Design review of a nanobody against RpoE

The starting design was a 125-residue nanobody set against a largely helical surface of RpoE, the sigma24 subunit of RNA polymerase from Spirochaetota, possibly represented here by a single domain. Every structure was a model of the target and binder together, and every binding outcome was a prediction rather than a measurement.

Target sequence: MEFVEMIVTKEKELLKDYELIEAHKKGDSEALDILLTRYKNYIFNLSYRFMHNYEDAMDLTQDVLIRVYKAIDRYEERNYFKGWLYRIISNTAINMYSKAYRRESPYLEKLEIVDDKRYNTEKEYERIYLQEKIYNASTKLKGKQRDVFILRYYENYSYKEISDILNISSDSAKSNYSYALKKMKSLLEKERTLL

Starting nanobody sequence: QVQLVESGGGVVQTGDSLMLSCTVSGHISSYAIHGWFRQTPRKQREFVAAIVSRSDFEIYGNSVKGRFTVSRDNAKNMVYLRMNSLKPEDTAVYFCAVGNELNFRISYPSYFEYWGQGTQVTVSS

This is the structural model for those sequences.
Amino acid sequence: MEFVEMIVTKEKELLKDYELIEAHKKGDSEALDILLTRYKNYIFNLSYRFMHNYEDAMDLTQDVLIRVYKAIDRYEERNYFKGWLYRIISNTAINMYSKAYRRESPYLEKLEIVDDKRYNTEKEYERIYLQEKIYNASTKLKGKQRDVFILRYYENYSYKEISDILNISSDSAKSNYSYALKKMKSLLEKERTLL
Amino acid sequence: QVQLVESGGGVVQTGDSLMLSCTVSGHISSYAIHGWFRQTPRKQREFVAAIVSRSDFEIYGNSVKGRFTVSRDNAKNMVYLRMNSLKPEDTAVYFCAVGNELNFRISYPSYFEYWGQGTQVTVSS
């Protein structure tokens, strides 16, 4: 019994995304779970890039899974699933920020740590501080500029892949990334202080 | 450690209602999933229902959808399964379970870390 079930599960894992979605719509109780497991790293990695905090990324990931569970019966085959999923991730992240985002003060906590371990902690603090500044600047990017920055800068997707995920032209992806970099440079130059 | 104790099982007639309770003790993460499973002899555990701690989102197996309701009382650390319109096919040992880690396969028993000892439900024709 367990051996036969293992074989059937492995065969389902070979199905294409749309085949798993159709199996789910026909009542296959495992099909959606297999599909979501296939995309677990995609969902979590993007959630982390939106939230910049492990605990918030875990919360966002779970909220995304729930939204997919609610919305998948309305998924149309002509859609690119990875792009459809990206839209859920990004929209859920925006909603999480607007409702009950708690602001932590990691800068103050890290300053206290720096005082305790001066030499090595100073270099670690500089890296953490730069990462926080890059993140904060990236949240000021709008729409597709932020999407392309996240996908290109953090996740290293090609412009062709970004084009498919966001349903834009490759030229538009390149333009949005170029403008995002200009804006990021401007924002980070204003924050560059050694005073 | 998490510990789970089911109660409320018993013998009932076809068409009756029954409510199972699960007392949950120990540390539960904000994204924990509380599940109900059932098992008959010589069969694998069947997914019945789950509730997600963070959102109270309810998930049901196809065989019980519309008849069973899962719920929580967070103040009492209790999870409930209300079973309406019971059928002889619902006769089984019912288990509550907790997945305390983020879980992408909600209906799979292997992804639940903690299990109760089970309570028998018997539905007479």

Residues were numbered sequentially along each chain, with no antibody scheme. From CDR1, Tyr31 lay on the target's Met58. In CDR2, Arg54 formed salt bridges with the target's Asp59 and Asp63, while Phe57 rested on its Ile66, Tyr69 and Lys70. CDR3 stretched from Leu102, beside the target's Met58, through Phe104, among its Leu36, Lys40, Thr61 and Leu65, to Tyr108, against its Glu30 and Asp33. Each step modified the baseline, meaning the best design up to that point.

When leucine in place of Val52 and phenylalanine in place of Leu102 were introduced together, predicted binding improved. Leu52 kept valine's contact with the target's Gln62 and also reached Ile66. Phe102 stayed on the target's Met58, exchanging Thr61 and Gln62 for Phe44. Larger hydrophobic side chains may have covered this surface better, though neither could be credited alone. Both entered the baseline.

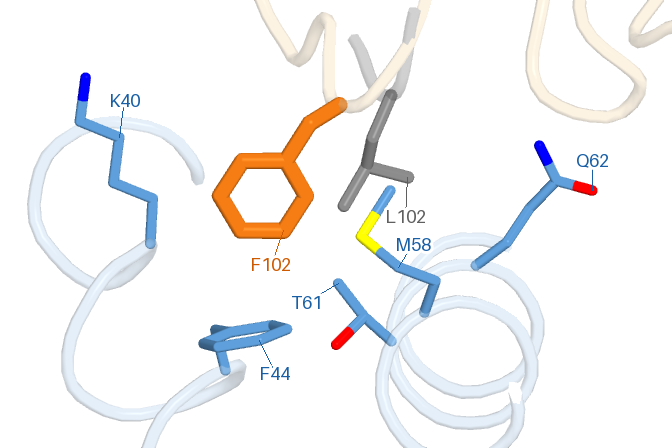
Phenylalanine in place of Leu102 near the target's Phe44, Met58, Thr61 and Gln62, with the old side chain gray, the new one orange and target residues blue. The close-ups each come from a single predicted structure, whose polar contacts are dashed; a bond that most other predictions lack is treated as absent in the text.

Given tyrosine in place of Arg54, expected binding was greatly diminished. Arginine had lain against the target's Asp59 and Gln62 and paired its charge with Asp59. The variant could not be placed reliably on the target, so a cost from the lost charge was only an inference. Arg54 stayed.

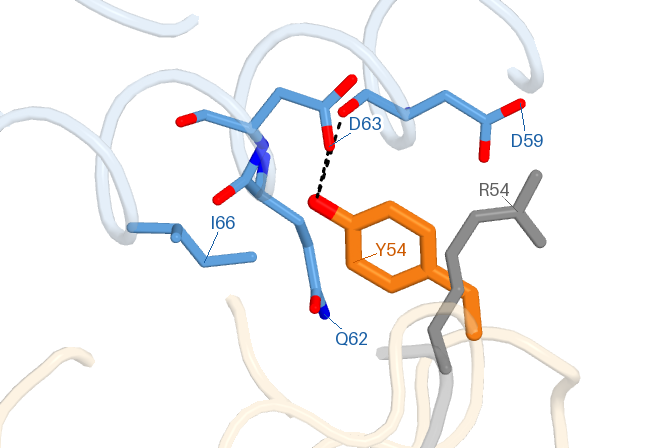
Tyrosine in place of Arg54, with the target's Asp59, Gln62 and Asp63.

For glutamine in place of Phe104, the predicted change was a large decrease in binding. The ring had sat among the target's Leu36, Lys40, Thr61 and Leu65, and no dependable complex emerged without it. A polar amide probably suited that mostly nonpolar patch poorly. Phe104 was kept.

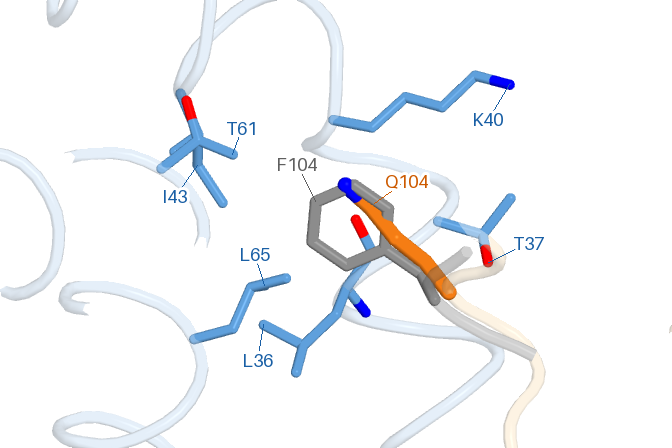
Glutamine in place of Phe104, with the target's Leu36, Lys40, Thr61 and Leu65.

Versus the baseline, tyrosine in place of Arg54 with leucine in place of Ile106 was predicted to bind worse. Tyr54 touched the target's Asp59 and Gln62 but could form no salt bridge. Leu106 only grazed the target's Asp33 and Tyr69, losing the backbone hydrogen bond to Asp33. Nothing in the contacts explained why the pair fared less badly than Tyr54 alone. Neither was adopted.

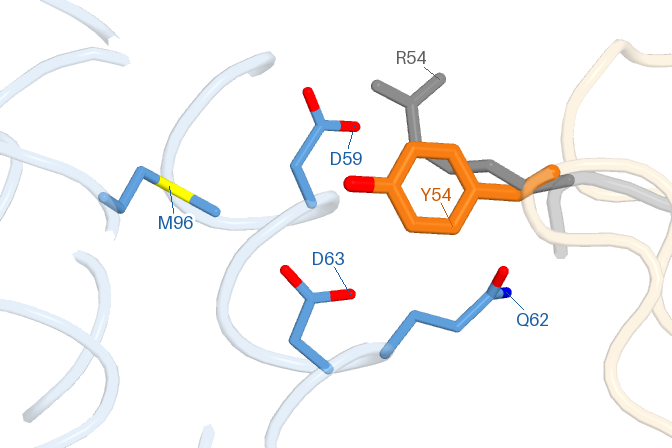
Tyrosine in place of Arg54, with the target's Asp59, Gln62, Asp63 and Met96.

Tyrosine in place of Arg105 looked like a wash in the prediction. It lay against the target's Thr37 as arginine had, without the hydrogen bond. Small gains along CDR3, including the binder's Tyr108 reaching the target's Ile34, may have compensated. The baseline was unchanged.

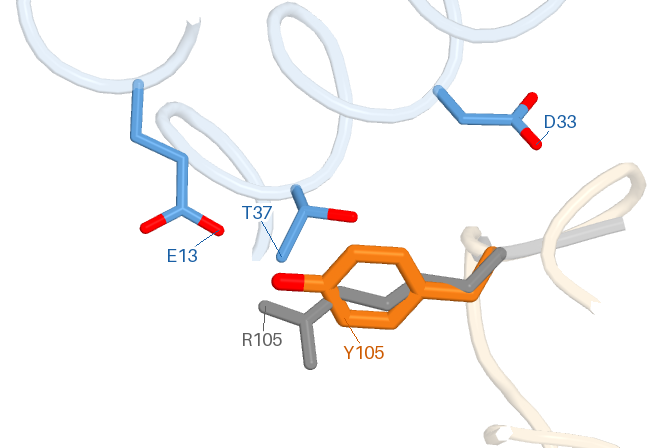
Tyrosine in place of Arg105, with the target's Glu13, Asp33 and Thr37.

With phenylalanine in place of Tyr31, modeled association was strongly disfavored. Tyrosine had contacted the target's Met58 and Asp59 and hydrogen-bonded to Asp59 and the Glu55 backbone. Phenylalanine held no consistent contact, suggesting that the bare ring did not settle on this partly acidic surface. Tyr31 remained.

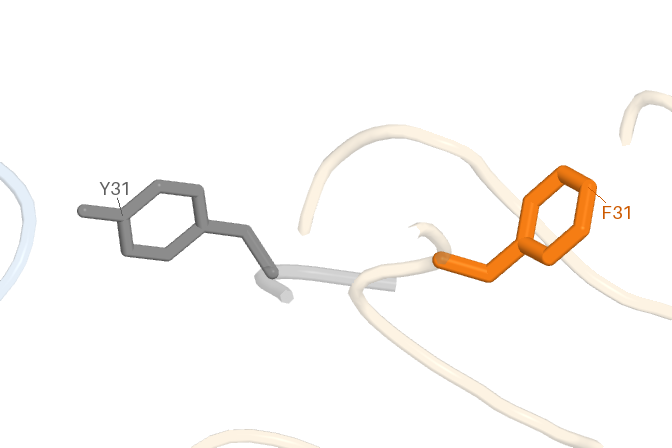
Phenylalanine in place of Tyr31, with the old binder laid onto the new pose and no target residue close enough to draw.

When glutamine in place of Leu52 was introduced, predicted binding declined. Leucine had rested on the target's Gln62 and Ile66, whereas glutamine merely brushed them. An amide was presumably a poorer partner for the isoleucine, and Leu52 was retained.

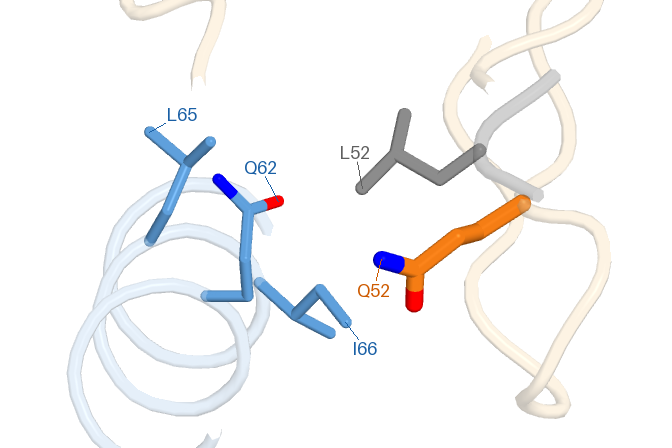
Glutamine in place of Leu52, with the target's Gln62, Leu65 and Ile66.

Given phenylalanine in place of Tyr108, expected binding improved. The ring kept the target's Thr9 and Glu30 and added Asp33 and Ile34. Nearby, the binder's Phe104 reached the target's Ile43, and its Ser107 hydrogen-bonded to the target's Ser29 backbone. Shedding the hydroxyl may have let the ring sit closer. Phe108 joined the baseline.

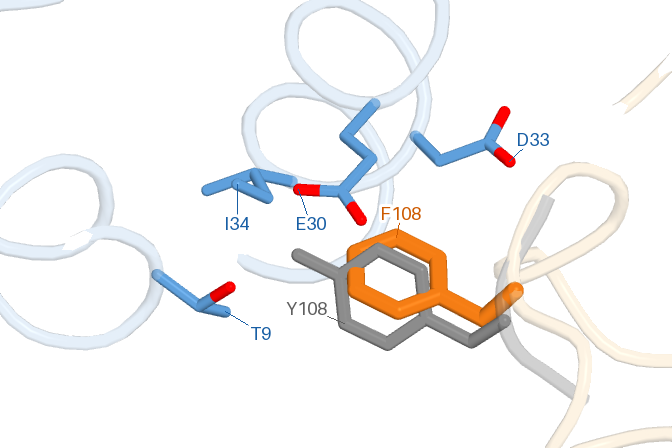
Phenylalanine in place of Tyr108, with the target's Thr9, Glu30, Asp33 and Ile34.

Leucine in place of Phe104 brought a predicted decrease in binding. It held the target's Leu36, Lys40 and Leu65 but lost Thr37, Ile43 and Thr61, and the neighboring binder residue Phe102 changed partners. Hydrophobicity alone seemed insufficient without the ring's reach, so Phe104 stayed.

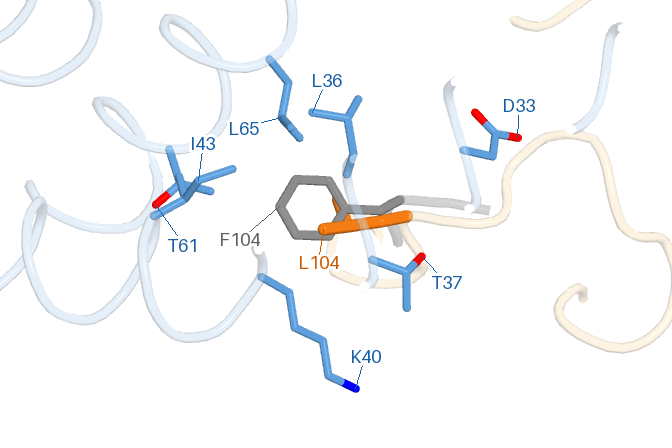
Leucine in place of Phe104, with the target's Leu36, Thr37, Ile43, Thr61 and Leu65.

Compared with the baseline, lysine in place of Tyr31 was predicted to bind worse. It formed salt bridges with the target's Glu55 and Asp59 but gave up tyrosine's contact with Met58. Charge pairs, which compete with water, apparently did not repay that loss. Lysine was set aside.

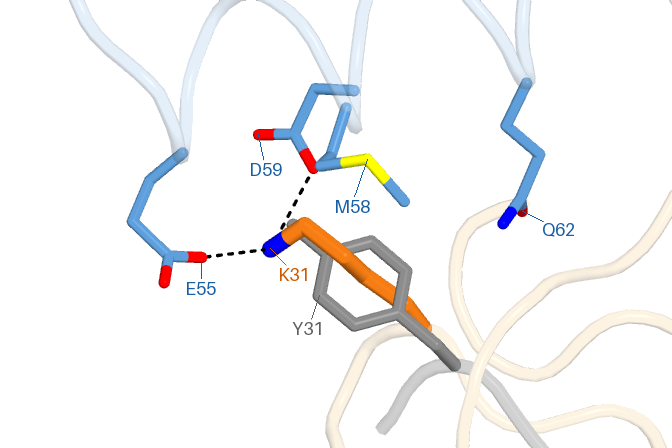
Lysine in place of Tyr31, with the target's Glu55, Met58 and Asp59.

Methionine in place of Tyr31 made little predicted difference. It lost the hydrogen bond to the target's Asp59, yet kept Met58 and added Gln62. Since phenylalanine and lysine had both left Met58, that contact seemed to matter more than the hydrogen bond. The baseline kept tyrosine.

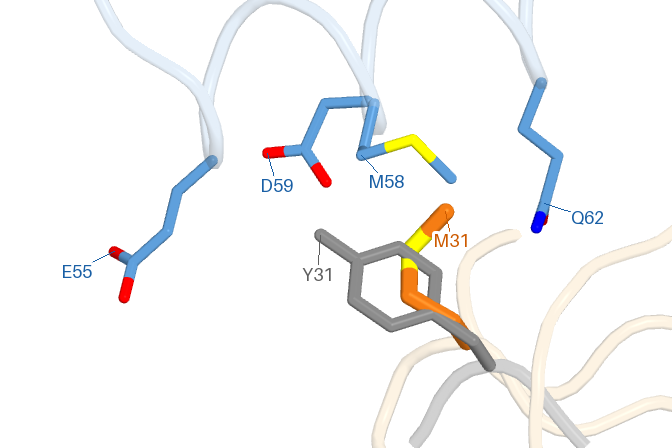
Methionine in place of Tyr31, with the target's Met58, Asp59 and Gln62.

For the binder carrying only leucine in place of Ile106, modeled association was less favorable than for the baseline. The backbone hydrogen bond to the target's Asp33 survived, and leucine added contacts with Leu65 and Tyr69, which left the decline unexplained. Ile106 was kept.

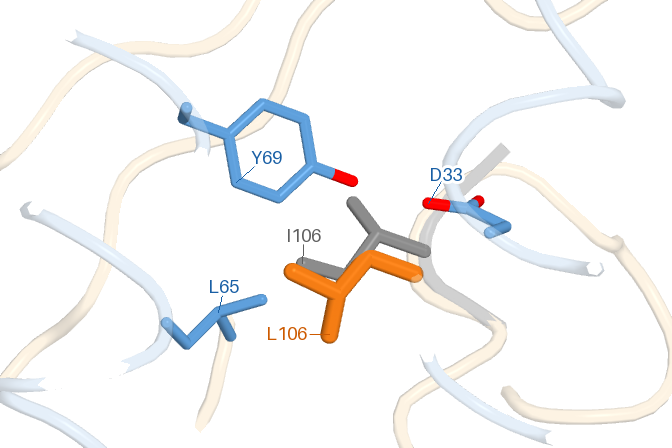
Leucine in place of Ile106, with the target's Asp33, Leu65 and Tyr69.

When isoleucine in place of Phe57 was introduced, predicted binding fell sharply. The ring had spanned the target's Ile66, Tyr69 and Lys70, and the variant found no trustworthy position on the target. A shorter, branched side chain probably could not cover that surface. Phe57 remained.

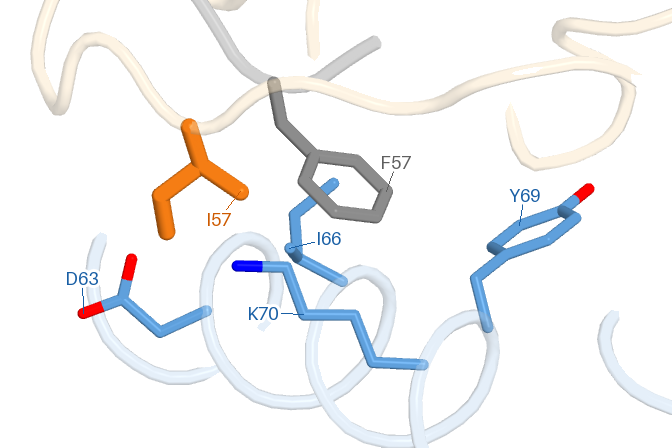
Isoleucine in place of Phe57, with the target's Ile66, Tyr69 and Lys70.

Given isoleucine in place of Leu52 and asparagine in place of Arg105, expected binding was diminished. Ile52 retained the target's Gln62 and Ile66, although the binder's Arg54 slipped off Gln62. Asn105 traded a salt bridge with the target's Glu13 for a hydrogen bond to Thr37. The cost could not be assigned to either substitution, and both were dropped.

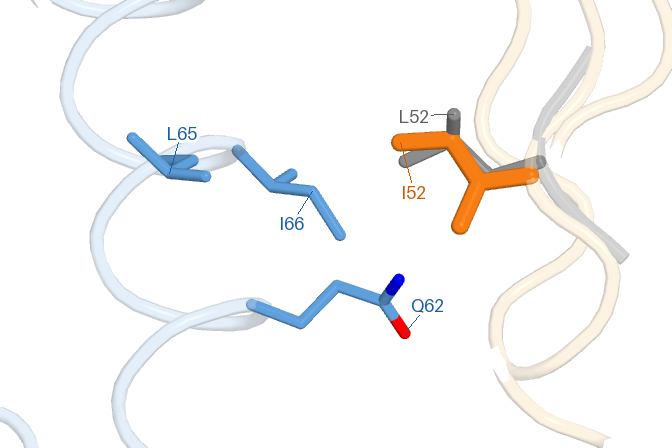
Isoleucine in place of Leu52, with the target's Gln62, Leu65 and Ile66.

For histidine in place of Arg54 with asparagine in place of Phe102, the prediction was a large loss of binding. His54, shorter and mostly neutral, lost the salt bridges to the target's Asp59 and Asp63. Asn102 touched the target's Met58, where the ring had by then been covering Gln62 and Leu65. Either loss could have contributed, and neither substitution was kept.

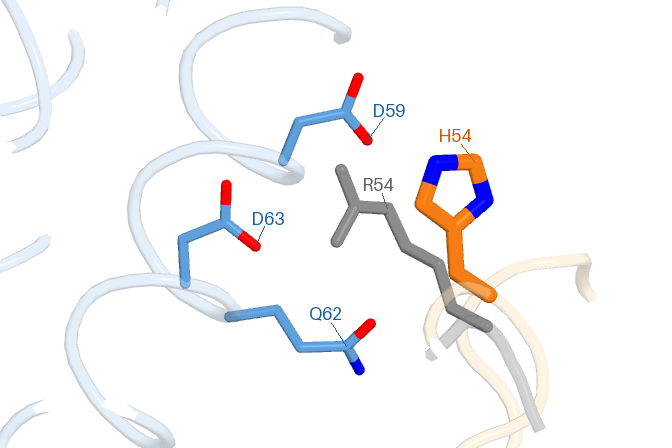
Histidine in place of Arg54, with the target's Asp59, Gln62 and Asp63.

Versus the baseline, tyrosine in place of Phe112 was predicted to bind better. Neither side chain at this CDR3 position made lasting contact with the target, and the binder's Leu52 lost the target's Gln62, so the contacts did not account for the gain. Tyr112 was carried forward.

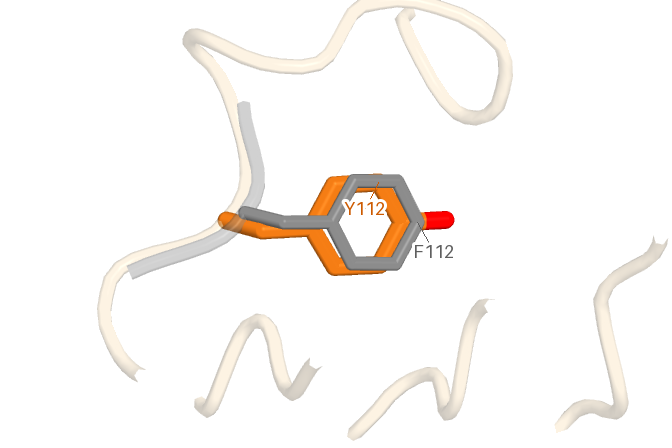
Tyrosine in place of Phe112, with no target residue close enough to draw.

Threonine in place of Phe104 with asparagine in place of Phe108 looked like a major setback in the model. Thr104 hydrogen-bonded to the target's Thr37 but lost Ile43 and Thr61. Asn108 left the target's Thr9, Glu30 and Ile34 and scarcely met Asp33. Small polar side chains likely could not replace the rings, though their separate costs were unknown. The baseline stood.

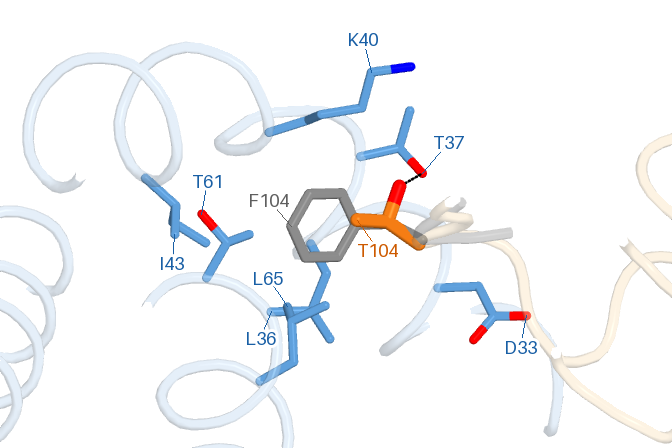
Threonine in place of Phe104, with the target's Leu36, Thr37, Ile43 and Thr61.

With serine in place of Arg105, modeled association was on par with the baseline. Serine lost the salt bridge to the target's Glu13 and only skimmed Asp33 and Thr37. Together with the tyrosine result, this suggested that the charge was dispensable. Arg105 was left in place.

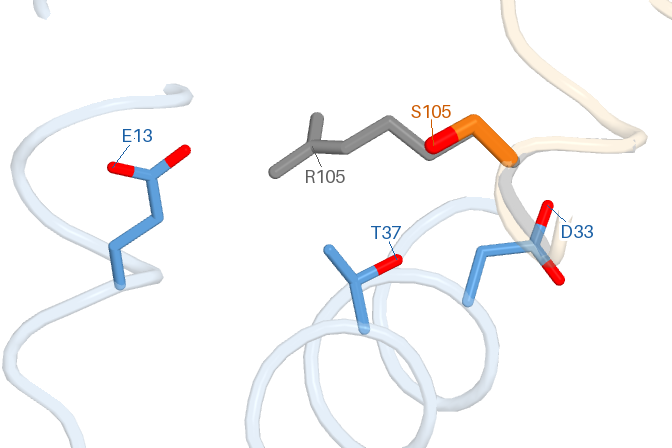
Serine in place of Arg105, with the target's Glu13, Asp33 and Thr37.

The best design carried Leu52, Phe102, Phe108 and Tyr112. It was predicted to bind far better than the starting design, with a confidently modeled interface.

Final nanobody sequence: QVQLVESGGGVVQTGDSLMLSCTVSGHISSYAIHGWFRQTPRKQREFVAAILSRSDFEIYGNSVKGRFTVSRDNAKNMVYLRMNSLKPEDTAVYFCAVGNEFNFRISFPSYYEYWGQGTQVTVSS

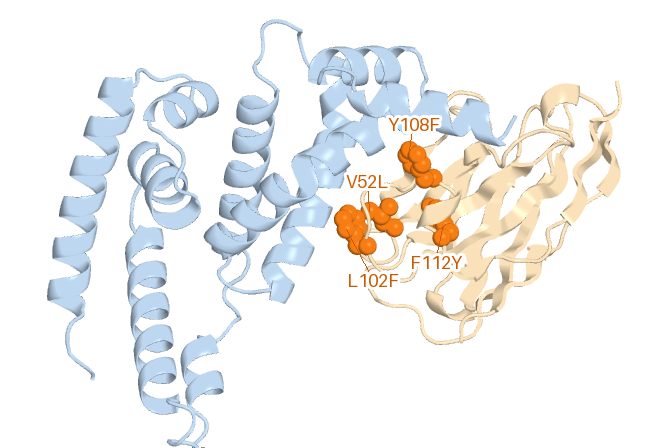
The whole final complex, with the target pale blue, the binder pale orange and the side chains that differ from the start as orange spheres.

The predictions favored broad hydrophobic coverage of the target's helices: phenylalanine at binder position 104 against Leu36, Ile43 and Leu65, at 57 across Ile66, Tyr69 and Lys70, and at 108 against Thr9 and Ile34. Leucine at 52, on the target's Ile66, and phenylalanine at 102, on its Met58, Gln62 and Leu65, were favored as a pair. Arginine was preferred at 54, facing the target's Asp59 and Asp63, while position 31 needed to stay on its Met58, as tyrosine and methionine did. Position 105 tolerated tyrosine or serine, and isoleucine at 106 and tyrosine at 112 were preferred for reasons the contacts did not reveal. The predictions argued against smaller or polar replacements for the rings at 57 and 104, glutamine at 52, phenylalanine or lysine at 31, and removal of the charge at 54.